Target, a ribosomal protein S18 acetylase RimI-like enzyme: MTGTPVSGAAAAAEQPAVVSLRASTSADRDFLKTVFFSTRFDEFAASGLSVTEIDALLAQQFDMQESYYRRHYPAGRFDVVMSGDIPVGRLYHDWKRGRGLSVIDIALLPTFRGAGIGTRLMQALVERAAQAGLAVNLYVEVNNPVQSLYRRMDFVKCGENGIYESLRREAVPFGSIAEPLPGLQSSIAE

Starting design, a 64-residue minibinder: MTREEFDAVVRSGVFDADAFKRAKDDGVVLKHQLIDGLVEVVKHAPAEDKHRAFVEFMEFMESL

Computed backbone of the complex, before any changes:
Amino acid sequence: MTGTPVSGAAAAAEQPAVVSLRASTSADRDFLKTVFFSTRFDEFAASGLSVTEIDALLAQQFDMQESYYRRHYPAGRFDVVMSGDIPVGRLYHDWKRGRGLSVIDIALLPTFRGAGIGTRLMQALVERAAQAGLAVNLYVEVNNPVQSLYRRMDFVKCGENGIYESLRREAVPFGSIAEPLPGLQSSIAE
Amino acid sequence: MTREEFDAVVRSGVFDADAFKRAKDDGVVLKHQLIDGLVEVVKHAPAEDKHRAFVEFMEFMESL
């Protein structure tokens, strides 16, 4: 009897899933913490700190960041990025009436990076903002390699604070050829 | 302490608990920015100093 499910898992990796957003709830806190850890953990890997010490340090940073985002952006959208039914990342964004979109944070789990998901999400956000006549604002770490992507999307530096640069894309839309993500477009329309 | 001085301390990668305490006490930075700076110092500390930097971080967090 061939009841082994192992071969099904390999086949599933070949089918692209729809990328979409859903609002986070308190039940997502451990997942969101895992996404945050995944962006920073490897920087400590050669340090001589134990996994327990790294976890403690990053947990403090996560808690303060989450508290700050929710206090500073009380009308913000704190979304989980979904690939099909699988949570794969976070996208925090705040749409201010008449002033612009703030992209507060975007991050994916490591196994979902490098497949264009982050680029597609950012392209959809900047296109939606352009359609609404809004500038786009974000902070990015000064040494983050994603900065080259943002510069190609016409973000320019408008400030820095030692750790982060402030980048802004003016309200003039990029070309009309950019195609929004189906799930992201549906979430933005809501 | 000025905001530019705080940013320079963070970029230096040297753990300076007195400077971080002054930045907090002077109201130059928000608490989460201070913690981001401390994490950057631990992240960039030489390997021989990382455990001490971690201990100082945890002690500083307890003092908040």

The site on the target was mostly helical. It offered the nonpolar side chains of F44, L49, L57 and M64 and the ring of Y68, among polar residues such as E43, E53, Q60 and Q61, with the loop from N161 to I163 alongside. The starting binder met it mainly through helices 3 and 4.

The structures described here were computed, and every binding outcome was inferred from them rather than measured. Each mutant was made from, and compared with, the parent sequence, meaning the best design up to that point.

## Position 47, A to S

Changing A to S at position 47 left computed binding about the same. Neither residue at this helix 4 position held a steady contact with the target, so the added hydroxyl probably had little to act on. The mutation was not kept.

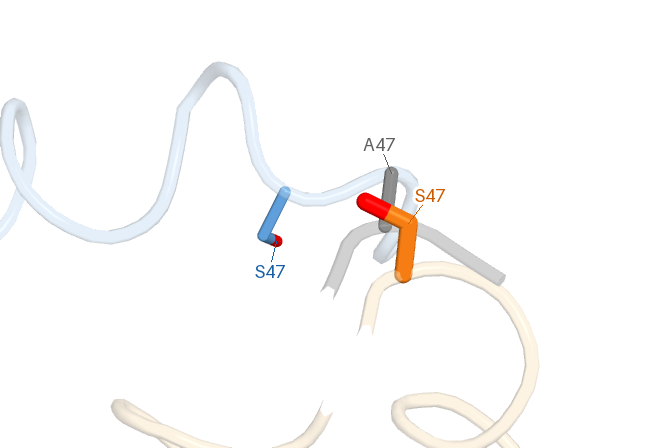
A to S at binder position 47, with the old side chain in gray, the new one in orange and target S47 in blue. The close-ups each come from a single predicted structure, whose polar contacts are dashed; a bond that most other predictions lack is treated as absent in the text.

## Position 39, V to T

With V to T at position 39, computed binding went down. The valine, in helix 3, had rested against target L57 and Q61, whereas the mutant could not be placed reliably on the target. Threonine has nearly the same shape but replaces a methyl with a hydroxyl, which likely suited the neighbouring leucine poorly.

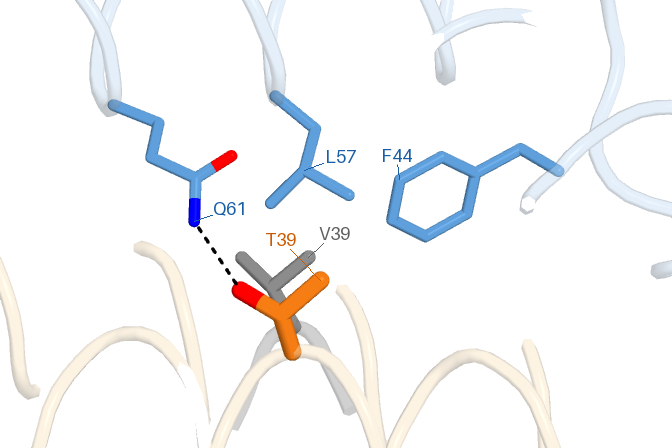
V to T at binder position 39, with target F44, L57 and Q61.

## Position 22, R to K

R to K at position 22 made no real difference to computed binding, and arginine stayed. The swap preserved a positive charge in helix 2, where neither side chain consistently reached the target.

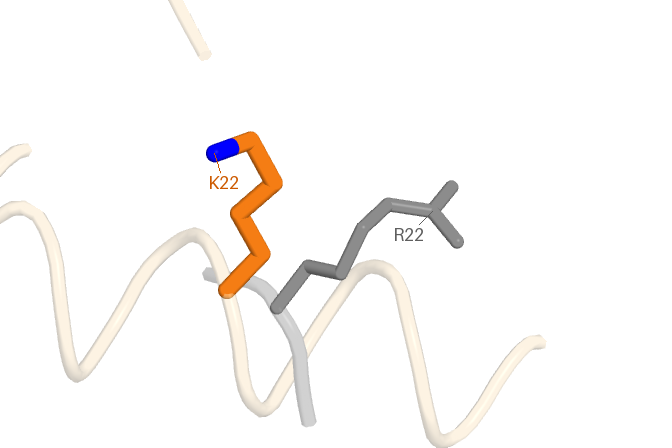
R to K at binder position 22, with no target residue near enough to draw.

## Position 57, F to Q

Computed binding went down after F to Q at position 57. The phenylalanine in helix 4 had lain against target L57 and Q60, and the glutamine mutant had no well-defined binding mode. A flexible, polar amide was probably a poor substitute for a ring covering the target's leucine.

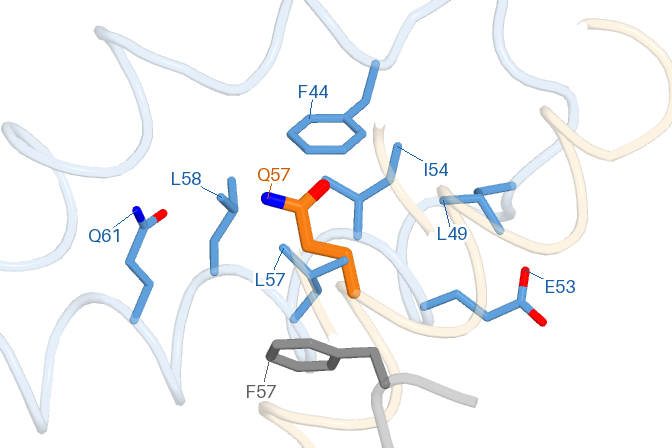
F to Q at binder position 57, overlaid on the parent's pose, with target residues including F44, L49, L57 and Q61.

## Position 43, K to L

The mutation of K to L at position 43 brought computed binding down. From helix 3, the lysine had leaned on target E43 and F44 and formed a salt bridge with E43. Leucine offered hydrocarbon but no charge, and the mutant's placement was uncertain, suggesting that the charge pair mattered.

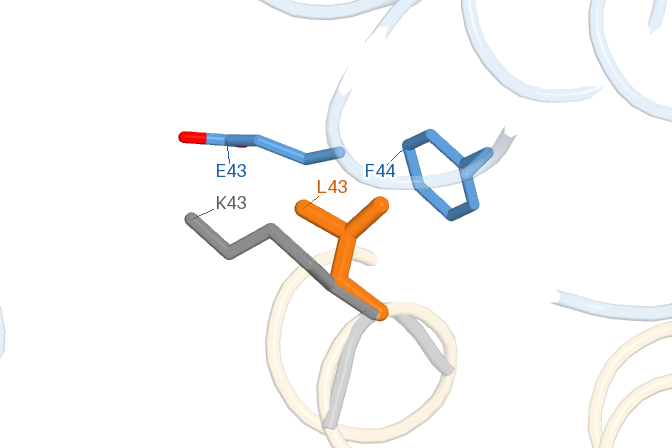
K to L at binder position 43, overlaid on the parent's pose, with target E43 and F44.

## Position 51, H to I

For H to I at position 51, computed binding went down. The histidine in helix 4 had made a hydrogen bond to target E53. An isoleucine side chain cannot do that and would put a nonpolar group beside a carboxylate, which may explain why no dependable complex emerged.

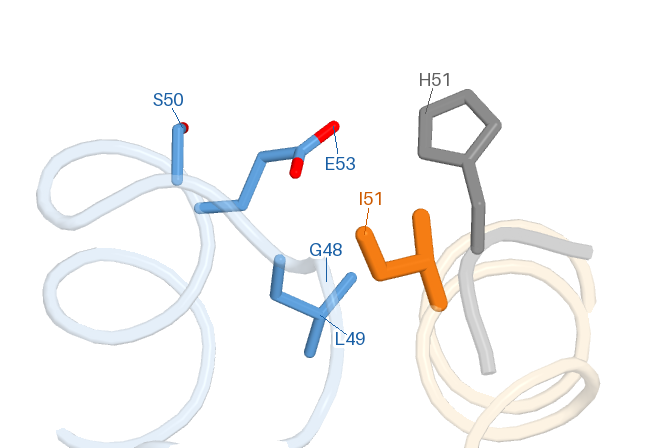
H to I at binder position 51, overlaid on the parent's pose, with target G48, L49, S50 and E53.

## Position 47, A to Q

Computed binding held roughly level with A to Q at position 47. Alanine had no lasting contact, while the longer glutamine formed a hydrogen bond to the backbone of target S47. That bond may only have repaid the cost of displacing water and fixing a flexible side chain. Alanine was retained.

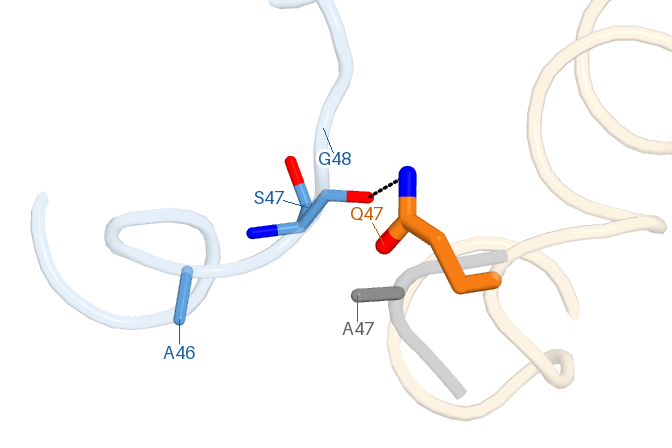
A to Q at binder position 47, with target A46, S47 and G48.

## Position 43, K to V

K to V at position 43 sent computed binding down, and the mutant found no clear position on the target. Short and uncharged, valine could not reproduce lysine's salt bridge with target E43 and may have fallen short of F44. Its branching next to the backbone is also generally unfavorable in helices.

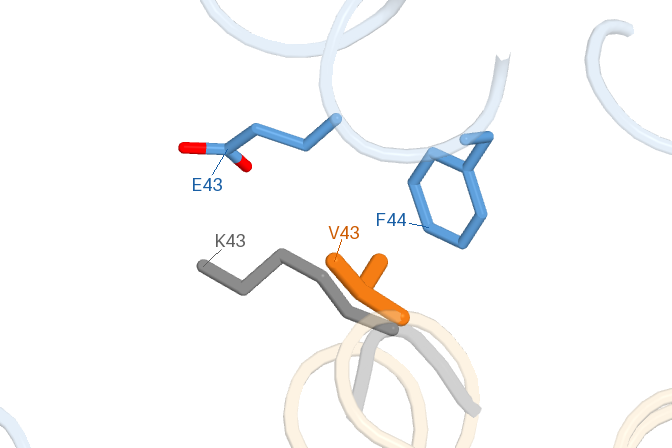
K to V at binder position 43, superposed on the parent's pose, with target E43 and F44.

## Position 61, M to K

After M to K at position 61, computed binding went down. The methionine, late in helix 4, had sat against target Q60, and with lysine the docking became unreliable. Both side chains are long and flexible, so the likely problem was a charge placed where a neutral group had been partly covered.

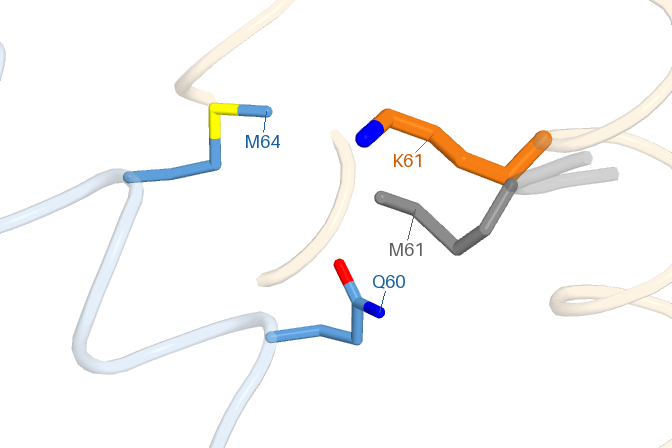
M to K at binder position 61, superposed on the parent's pose, with target Q60 and M64.

## Position 43, K to I

Computed binding went down for K to I at position 43. No trustworthy arrangement replaced the one in which lysine met target E43 and F44. Leucine, valine and isoleucine differ in size or branching, yet all did worse, so the lost salt bridge was the simplest shared explanation. The starting design remained the parent sequence.

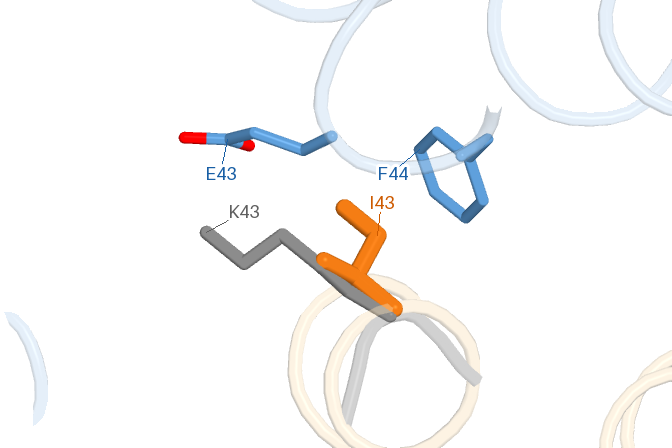
K to I at binder position 43, superposed on the parent's pose, with target E43 and F44.

## Position 35, I to V

With I to V at position 35, computed binding went up. Both residues nestled against target Q61 and M64 from helix 3, so the contacts alone did not explain the gain. Valine is one carbon smaller and may have fitted more easily while keeping the position nonpolar. This mutant became the parent sequence.

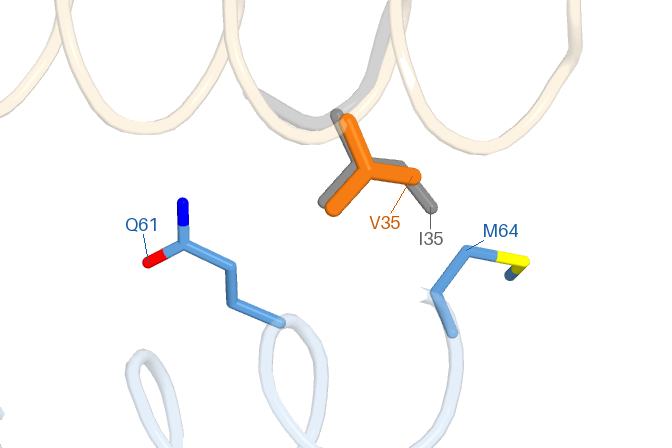
I to V at binder position 35, with target Q61 and M64.

## Position 32, H to Y

H to Y at position 32 drove computed binding sharply down. The histidine, early in helix 3, had fitted against target M64 and Y68, but the mutant lacked a convincing bound arrangement. Tyrosine is also aromatic but longer, and it may have crowded those target residues.

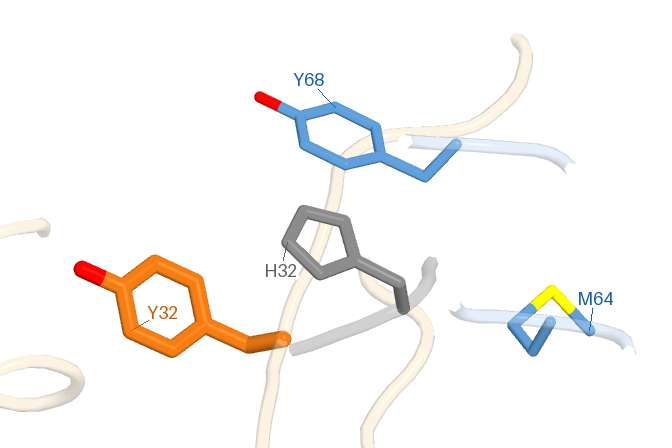
H to Y at binder position 32, overlaid on the parent's pose, with target M64 and Y68.

## Position 40, E to V

Computed binding went far down with E to V at position 40. The glutamate in helix 3 had touched target I163, and the mutant's position on the target was left in doubt. That contact did not explain the size of the loss, since valine generally suits a nonpolar neighbour. Shorter reach, lost charge or a less stable helix could have contributed.

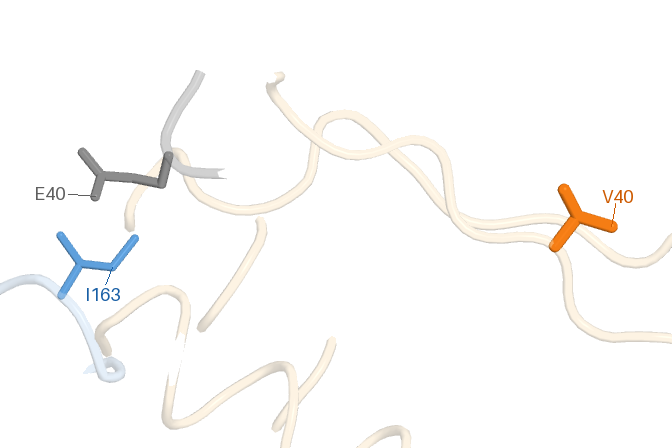
E to V at binder position 40, overlaid on the parent's pose, with target I163.

## Position 58, M to K

After M to K at position 58, computed binding went up by a large margin. In the parent sequence, this helix 4 methionine had rested on target Q60. The lysine made no persistent contact, and the binder shifted on the site. Binder H32 gained a backbone hydrogen bond to target Q61 and a contact with Q65. Binder V35 left target M64 and picked up F44, while binder V39 moved off target L57 and Q61.

The benefit therefore seemed indirect: a side chain that prefers water may have released helix 4 from target Q60 and let helix 3 settle more favorably. The mutation was carried forward alongside V35.

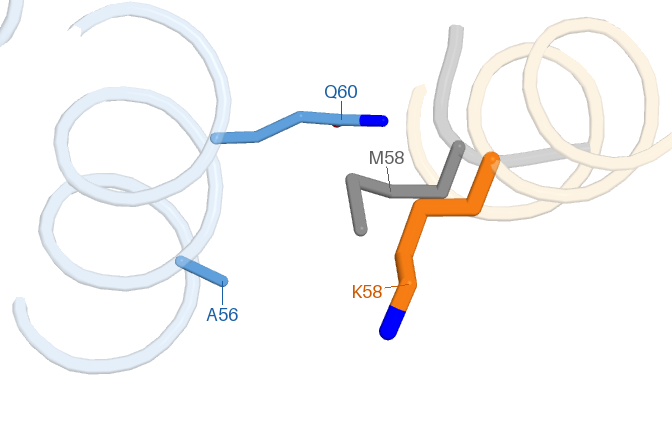
M to K at binder position 58, with target A56 and Q60.

## Position 11, R to E

R to E at position 11 took computed binding steeply down, and arginine was kept. Neither residue at this helix 1 position had a steady partner on the target, yet the binder moved. Binder H32 lost its backbone hydrogen bond to target Q61, and binder V35 and L38 came away from target L57. Local contacts did not account for this, though the charge reversal may have disturbed the binder's own fold or its longer-range electrostatics.

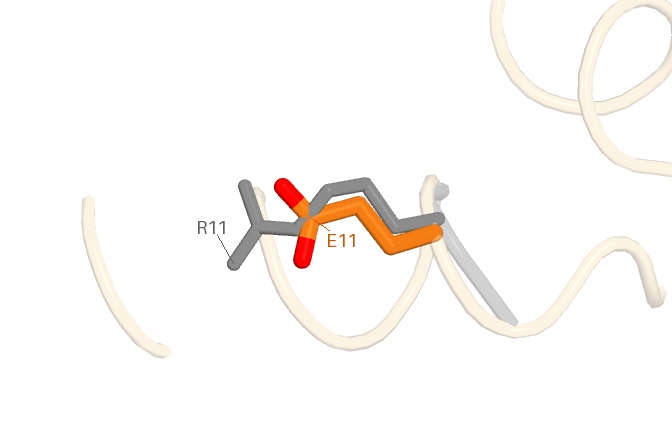
R to E at binder position 11, with the parent laid onto the mutant's pose and no target residue near enough to draw.

## The best design and what the predictions favor

The best design carried I to V at position 35 and M to K at position 58, with computed binding far above that of the start and a well-defined predicted interface.

Final sequence: MTREEFDAVVRSGVFDADAFKRAKDDGVVLKHQLVDGLVEVVKHAPAEDKHRAFVEFKEFMESL

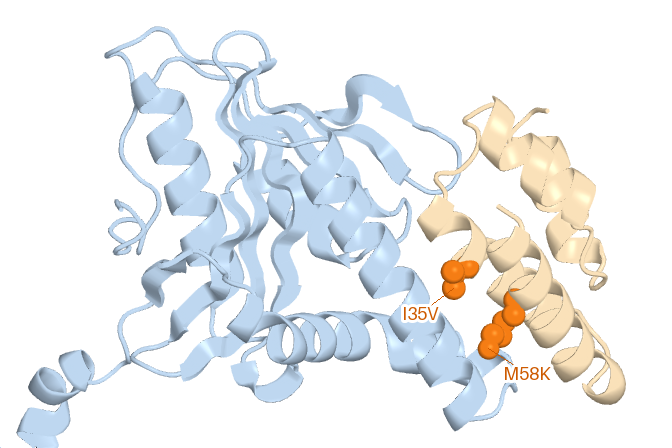
The whole final complex, with the target in pale blue, the binder in pale orange and the side chains that differ from the start as orange spheres.

The predictions favored a binder that laid two helices over the target's nonpolar residues, with polar partners around them. In helix 3, compact nonpolar side chains did much of the packing: binder V35 met target F44, L57 and Q61, binder L38 met target L57, and binder V39 met target F44. The small ring of binder H32 lay against target M64, Q65 and Y68, while the acidic binder D36 paired with target R40 and hydrogen-bonded to Q61. In helix 4, the aromatic F54 and F57 covered target L57, the neutral M61 met target M64, and H51 supplied a hydrogen bond to target E53. Binder D36, L38 and F54 were never varied, so their roles rested on modelled contacts alone.

Binder position 43 favored lysine over aliphatic residues, although this was tested before the shift, and in the final complex K43 touched target S47 rather than E43. Position 58 did better as a lysine free of the target than as a methionine touching it.

The predictions argued against polar or charged replacements at binder positions 39, 57 and 61, aliphatic ones at 40, 43 and 51, a larger ring at 32, and a charge reversal at 11, even though that residue lay outside the contact surface.